Side-chain changes in a minibinder against Elsinoe australis cutinase

The target is cutinase from Elsinoe australis: MKFNLALLGLAGLAAANPIPEAAPDATPEVTPEAAAVLEARQLVGSTANELVNGACRRITFIWARGSTEPGNLGSTLGPDVCSGLKSRFGSGNVACQGIGGPYTAALGDNALPQGTTQAAINEGVRLYNLASTKCPQTEIVGGGYSQGGAVTHGLARALSSTVRGRVSGLLTFGDTRNRQDGGRIPPFPASQTRIICTALDPICNGQLLVTLAHLSYGDDVPEGVNFLAGRINA

The starting binder has this sequence: QFFGEGSDLKNPDYIERVIVLRGMLYRLRKGILTVEQAREYKAKLEKLAKKAGPASRKELEKGIKKLEDFIAREERR

A model of the two together, with the target as the first chain:
């Protein structure tokens, strides 16, 4: 499928005026198709507040984004996991919620003793508590990417045993706490957690070096969705 | 090893490297990268690589190679 060339042809037809030419001093940001694609794709679905702002759904998915990612759901993995769950169970049955606000996802916060700030952990706990109290029938699943892994490990320890009992599964990718917590997310049992870490990603071995491997978990989203779906169907 | 990485994590140039590489990899995976965008990303990565230490430079050069391979594939079509 040559959809990029077809899109270019259609865009040329739709914009067969001065936009395609570089006759003006074209900077990249003045090319409408390129700018629109860059901005729209990076921002689409990066924020989700369906727990906070919406009616209760059968499943509540709470996600911690990676460092420097936009919105509260991020741009890399959160939207794809959310979409995967919605495709599997029906959109009306899944509420996606990002951990935002006090969680700023600053890259430097990865160096803190917990791999993130206490404020980020507290916001995660608040949202899991909200899911449990606002939506007594919901199945709670969640997780995070990169620093969002540290947020997930931190909130897992900080949740009361009652709220932890409401969580069906936790999923992390490129998890910055993988080594420190021995490939687990205490105090959850191993059957309720899945940490997806490639051997090529030094972050999963306790280092803070961001490599291309750390940035390449998108192809692992189906495995992650299957894990969470299995916990939900159980 | 962590001492150097903590310093790098607050360096604006290192943050920019992460963001640029992440953006290009996302667009490659979603199939929405154009040859013109790939050339823009490549030029940006080349400038960043000149300023980078050895470990970051290695990763930036891997990113440049991915873009070169993409451009070559698209220009054969």
């Amino acid at each position: 499928m040559k959809f990029n060339l077809a899109l270019l042809g259609l865009a040329g037809l739709a914009a067969a005026n001065p936009i395609p030419e570089a006759a003006p001093d074209a900077t990249p940001e003045v090319t409408p198709e390129a700018a629109a694609v860059l901005e729209a794709r990076q921002l689409v679905g990066s924020t989700a507040n369906e727990l906070v702002n919406g009616a209760c759904r059968r499943i509540t998915f709470i996600w911690a984004r990676g460092s420097t990612e936009p919105g509260n759901l991020g741009s890399t993995l959160g939207p794809d996991v959310c979409s995967g769950l919605k495709s599997r169970f029906g959109s009306g049955n899944v509420a996606c919620q990002g951990i935002g606000g006090p969680y700023t996802a600053a890259l430097g916060d990865n160096a803190l003793p917990q791999g993130t700030t206490q404020a980020a952990i507290n916001e995660g706990v608040r949202l899991y508590n909200l899911a449990s109290t606002k939506c007594p029938q919901t199945e709670i699943v969640g997780g995070g990417y990169s620093q969002g892994g540290a947020v997930t490990h931190g909130l897992a320890r900080a949740l009361s045993s009652t709220v932890r009992g409401r969580v069906s599964g936790l999923l992390t990718f490129g998890d910055t706490r993988n080594r420190q917590d021995g490939g687990r997310i205490p105090p959850f049992p191993a059957s309720q957690t899945r940490i997806i870490c490639t051997a090529l990603d030094p972050i999963c071995n306790g280092q803070l070096l961001v490599t291309l491997a750390h940035l390449s978990y998108g192809d692992d989203v189906p495995e992650g969705v299957n894990f969470l779906a299995g916990r939900i169907n159980a | 090893q962590f001492f150097g990485e903590g310093s790098d994590l607050k360096n604006p140039d290192y943050i920019e490297r992460v963001i640029v590489l992440r953006g290009m990899l996302y667009r490659l995976r979603k199939g929405i990268l154009t040859v013109e965008q790939a050339r823009e990303y490549k030029a940006k990565l080349e400038k960043l690589a000149k300023k980078a230490g050895p470990a970051s430079r290695k990763e930036l050069e891997k990113g440049i190679k991915k873009l070169e391979d993409f451009i070559a594939r698209e220009e054969r079509r």

All structures and effects on binding are computed from predictions of the complex, and none is measured.

Round 1 introduces L9V, L21V and G23A into the binder, and the predicted effect is strongly negative. Leu9, in a loop, lies against the target's Leu107 and Leu208, while the shorter valine makes no steady contact. On helix 1, Leu21 meets the target's Leu212 and Leu215, but Val21 keeps only Leu215. Ala23 merely grazes the target, and the binder adopts a different pose. Lost hydrophobic reach is a plausible cause, and the parent sequence stays.

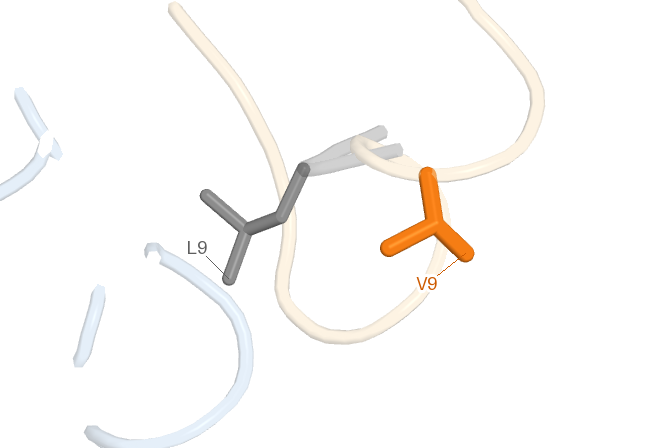
L9V, with the old binder laid onto the new pose and no target residue near enough to draw; close-ups show old side chains in gray, new ones in orange and target residues in blue. Only one of the repeated predictions is pictured each time, with dashes for its possible hydrogen bonds; the description keeps to bonds found in a majority of the models.

With I19V, L21M and L60M, the binder of round 2 is predicted to bind worse. Ile19 rests on the target's Thr68, which valine, a methyl group smaller, only brushes. Met21 likewise has little contact with the target's Leu212 and Leu215, although the binder's Leu25 reaches Leu212 as the pose shifts. Position 60 stays off the interface. Looser packing along helix 1 may explain the result, and the changes are dropped.

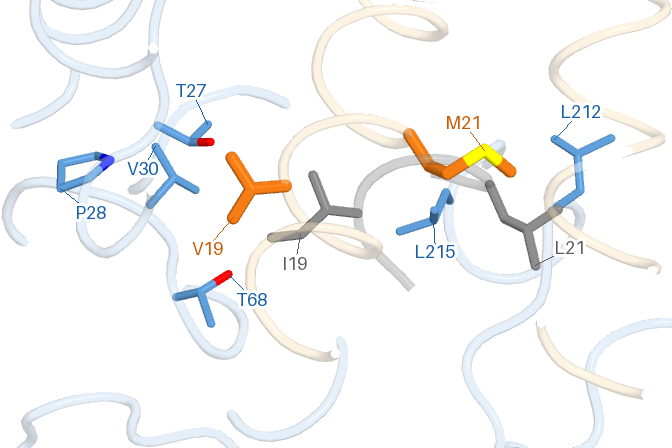
I19V and L21M, with target residues including Thr68, Leu212 and Leu215.

Round 3 pairs G23P with R77K and is predicted to bind much worse. Neither original residue has a steady target contact, yet the variant cannot be placed reliably. Proline lacks a backbone amide hydrogen and may distort helix 1, a likelier cause than the conservative exchange at the chain's end.

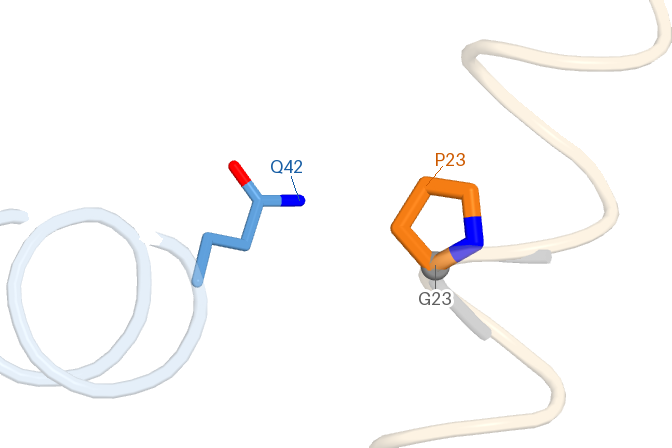
G23P laid onto the parent's pose, near the target's Gln42.

For R22N and E59L in round 4, the predicted effect is sharply negative. The binder's Arg22 hydrogen-bonds to the backbone of the target's Ser67 and Thr68, and lies against Thr68, Glu69 and Leu215. Glu59, on helix 3, touches the target's Thr211 and bonds to the backbone of Leu212. Asparagine is probably too short to replace arginine, and a leucine side chain cannot hydrogen-bond. No dependable pose emerges.

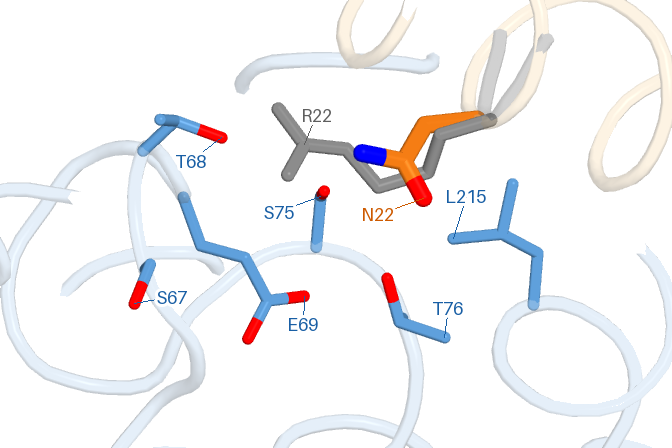
R22N laid onto the parent's pose, with the target's Ser67, Thr68, Glu69 and Leu215.

Round 5 combines E16A, L21M and R22Q, and the variant is predicted to bind worse. Gln22 keeps a hydrogen bond to the target's Thr68 and contact with Leu215, but loses arginine's backbone bonds, so it appears to be only a partial substitute. Met21 again sits loosely, and position 16 makes no steady contact. The shifted pose brings the binder's Leu25 and Tyr26 to the target's Leu212 and Ser75, but separates its Phe2 from the target's Gln207.

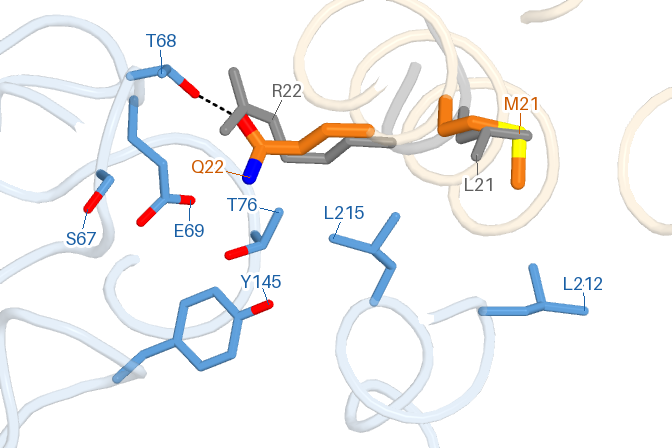
R22Q and L21M, with target residues including Ser67, Thr68, Leu212 and Leu215.

E5D, R27A and L33E follow in round 6, with a strongly negative predicted effect. The binder's Glu5 only skims the target's Leu208, and its Arg27 and Leu33 have no stable partners there. The contacts therefore do not explain why the variant's placement becomes uncertain.

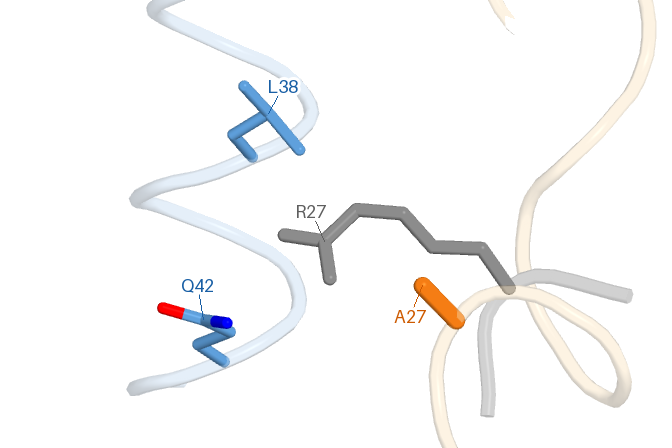
R27A laid onto the parent's pose, near the target's Leu38 and Gln42.

In round 7, E5D with Y14Q is predicted to bind far worse. Tyr14, on helix 1, lies against the target's Leu107 and hydrogen-bonds to the backbone of Val210. Glutamine has neither the ring's broad nonpolar face nor its reach, which could account for the lack of a reliable pose. However, E5D also appears in round 6 and cannot be cleared.

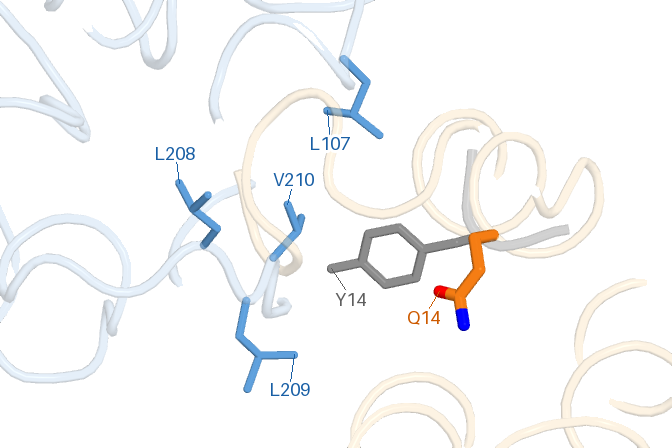
Y14Q laid onto the parent's pose, with the target's Leu107, Leu208, Leu209 and Val210.

Round 8 brings R22E and L33Y, and the predicted effect is heavily negative. No trustworthy pose is found. Glutamate cannot donate arginine's hydrogen bonds to the target's Ser67 and Thr68, and it would bring negative charge toward Glu69. The binder's Leu33 has no steady target contact, making position 22 the stronger suspect. The starting sequence remains the parent.

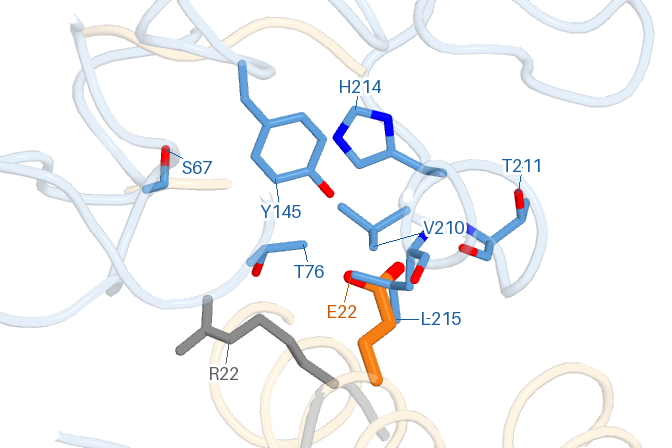
R22E laid onto the parent's pose, with target residues including Ser67, Thr76 and Leu215.

K10F and R27K, tested in round 9, give a binder predicted to bind better. In the binder's loop, Lys10 hardly reaches the target's Gly108, whereas Phe10 settles against it. Glycine leaves its backbone exposed, which can suit a flat ring. Lys27 forms a salt bridge with the target's Glu39, where Arg27 had no steady contact. The pose shifts, and the binder's Arg17 gains a hydrogen bond to the backbone of the target's Val210. Either change could be responsible, and both enter the parent sequence.

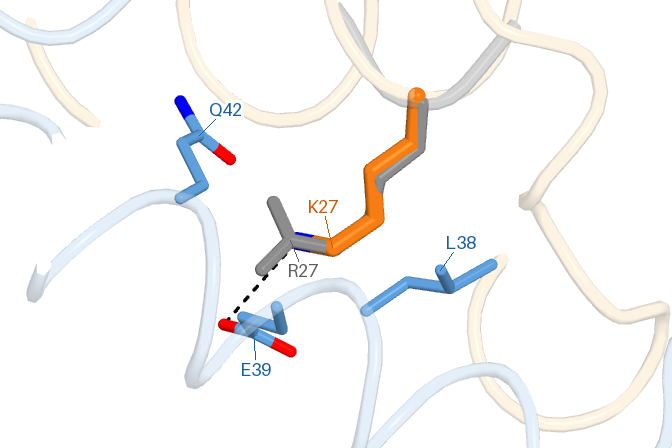
R27K, with the target's Leu38, Glu39 and Gln42.

Round 10 applies K62L and G63A to helix 3, and the predicted effect is strongly negative. The long stem of Lys62 lies along the target's Leu212, which the branched Leu62 scarcely touches. Ala63 makes firmer contact with Leu212 than glycine does, but the pose moves, costing the binder its Lys66 contact with that leucine and its Arg17 hydrogen bond. Shape and reach seem to matter more at position 62 than hydrophobicity alone. Neither change is kept.

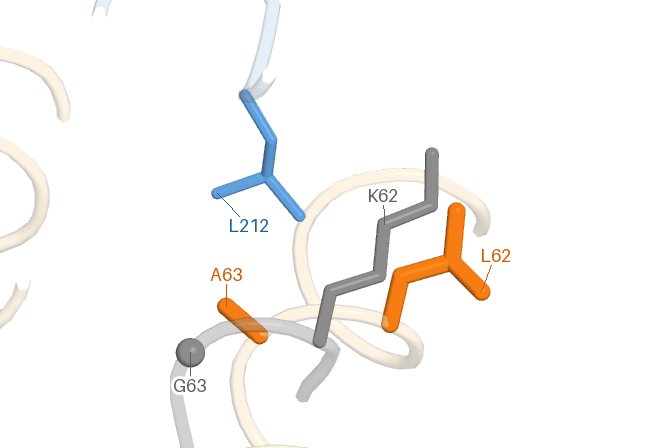
K62L and G63A beside the target's Leu212.

The round 11 variant, carrying I15M, L33Y and T34Y, is predicted to bind much worse and has no well-defined placement. Ile15 rests against the target's Leu107, and flexible methionine may fit there less snugly. The binder's Leu33 makes no steady target contact and its Thr34 only glancing ones, but bulky rings could disturb their loop.

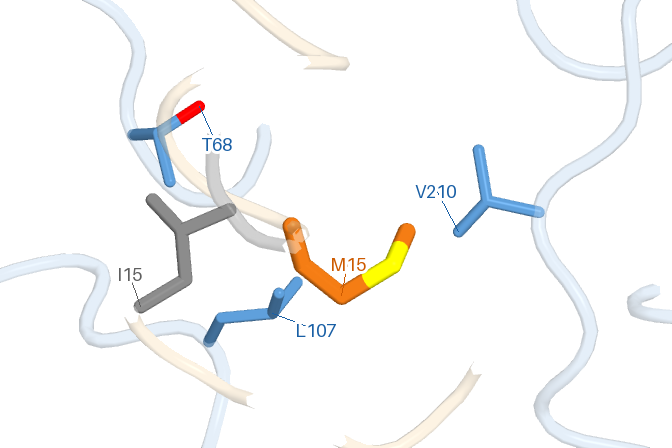
I15M laid onto the parent's pose, with the target's Thr68, Leu107 and Val210.

Round 12 makes the changes F10N, I15T and R29V, with a large negative predicted effect. The smaller, polar Asn10 and Thr15 retain only faint contact with the target's Gly108 and Leu107, respectively. On helix 1, Arg29 forms a salt bridge with the target's Asp80 and touches Gly218, and valine does neither. In the shifted pose the binder's Phe2 and Tyr14 gain contact with the target's Gly206 and Val210, evidently too little to compensate.

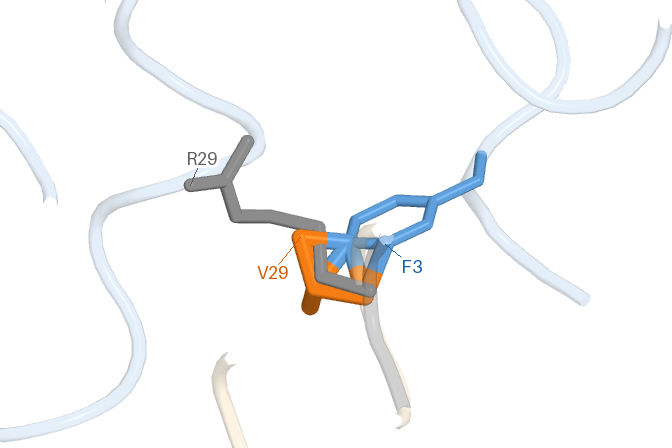
R29V, with the old binder laid onto the new pose and the target's Phe3 drawn.

F3L, F10H and R22L make up round 13, which is predicted to bind far worse. In the parent, the binder's Phe3 covers the target's Leu208 and Leu209, and its Phe10 covers Gly108. Leucine offers less surface and histidine is more polar, while Leu22 cannot supply arginine's hydrogen bonds. Any of these could explain why the pose is left unresolved.

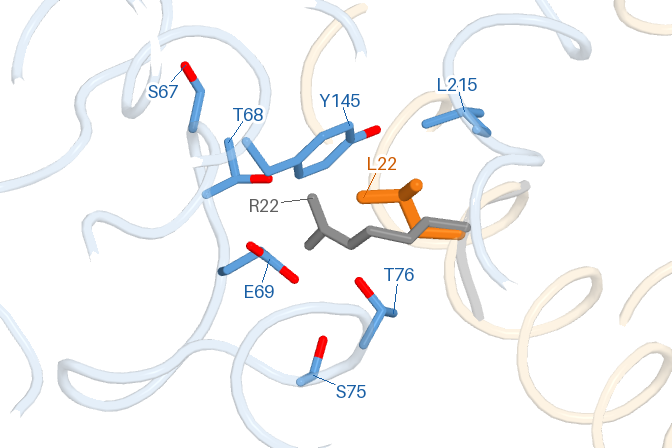
R22L laid onto the parent's pose, with target residues including Ser67, Thr68, Glu69 and Thr76.

In round 14, L25F and I32V have a strongly negative predicted effect. Leu25, on helix 1, touches the target's Leu215, and phenylalanine reaches Leu212 as well. Val32 loses the contact that Ile32 makes with the target's Leu38. The pose shifts, bringing the binder's Tyr26 to the target's Ser75 and letting its Arg29 bond to the backbone of Thr76. The added contacts do not explain the outcome, though the larger ring may push the helix out of position.

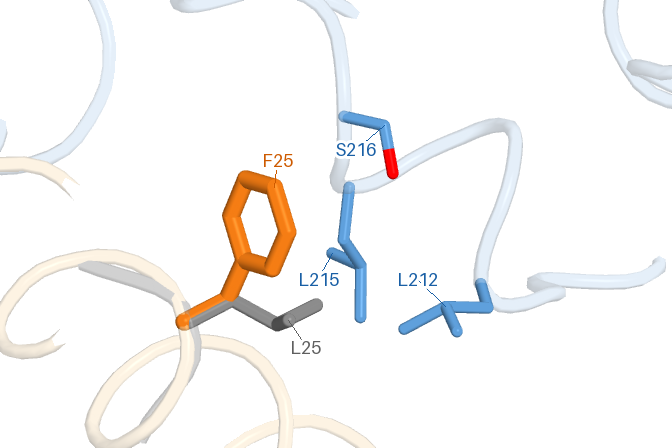
L25F, with the old binder laid onto the new pose, beside the target's Leu212, Leu215 and Ser216.

Round 15 combines I19L, R22V and I32Q and is predicted to bind much worse, with no reliable pose. Valine removes the hydrogen-bonding group of Arg22, and leucine alters the shape facing the target's Thr68. Gln32 puts a polar group where isoleucine meets the target's Leu38. The round 9 design remains the parent sequence.

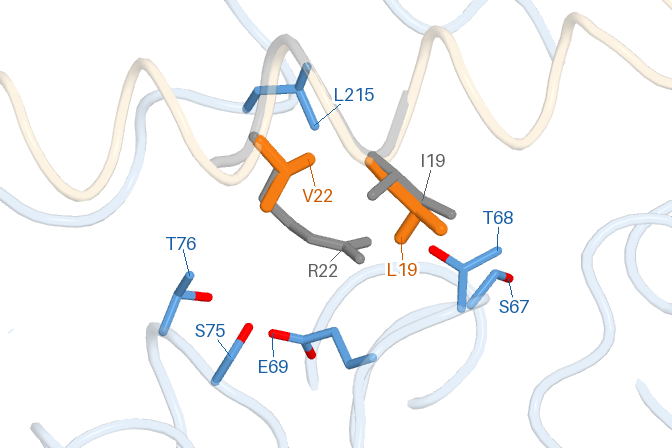
R22V and I19L laid onto the parent's pose, with target residues including Ser67, Thr68 and Glu69.

For R17S, L21M and G63A in round 16, the predicted effect is positive. Ser17 gives up arginine's hydrogen bond to the backbone of the target's Val210. With the pose shifted, Met21 now fits against the target's Leu212 and Leu215, and Ala63 adds a methyl group against Leu212, in a helix where alanine is generally more stabilizing than glycine. L21M and G63A both appear in earlier variants predicted to bind worse, so their value may depend on the accompanying changes. None is tested alone, and all three are kept.

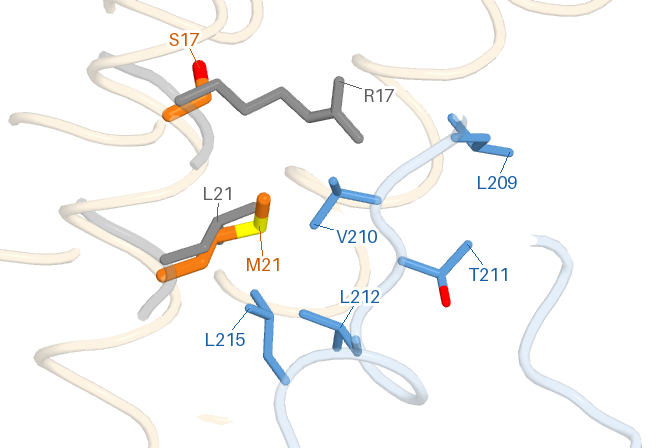
L21M and R17S, with the target's Leu209, Val210, Thr211, Leu212 and Leu215.

The best design overall thus carries K10F, R17S, L21M, R27K and G63A. It has a confidently modelled interface and is predicted to bind far better than the starting binder.

Its sequence is: QFFGEGSDLFNPDYIESVIVMRGMLYKLRKGILTVEQAREYKAKLEKLAKKAGPASRKELEKAIKKLEDFIAREERR

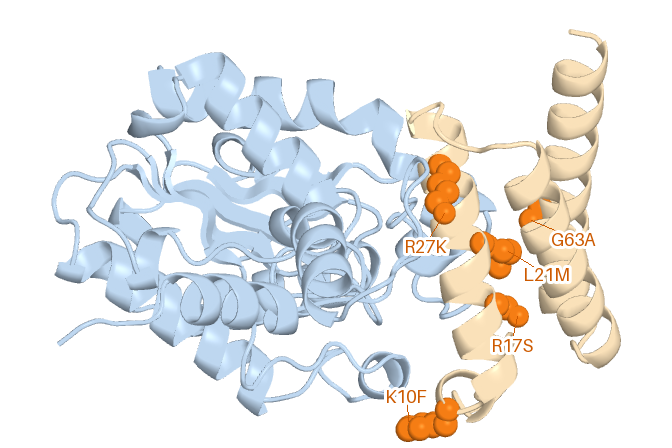
The whole final complex, with the target in pale blue, the binder in pale orange and side chains that differ from the start as orange spheres.

Against this cutinase, the predictions favor close nonpolar packing held in place by well-positioned polar groups. The binder's Phe2, Phe3, Leu9, Phe10, Tyr14, Ile15 and Val18 provide aromatic and aliphatic cover for the target's Leu107, Gly108 and the loop from Gln207 to Val210, while its Ile19 meets Thr68. The target's Leu212 and Leu215 are served by methionine or leucine at binder position 21, leucine at 25, alanine at 63 and the long stems of Lys62 and Lys66.

Among polar groups, the predictions favor arginine at binder position 22 for the target's Ser67 and Thr68, since every variant replacing it fares worse, though always with other changes present. They also retain the binder's Tyr14 and Glu59 for backbone hydrogen bonds to the target's Val210 and Leu212, and its Arg29 and Lys30 for salt bridges with Asp80. The Arg17 bond appears dispensable, and the Lys27 salt bridge is not among the final contacts. What the predictions suggest avoiding is smaller or more polar side chains at the main nonpolar contacts, extra bulk at position 25, proline within helix 1, and the loss of the long, charged side chains at 22, 29, 59 and 62.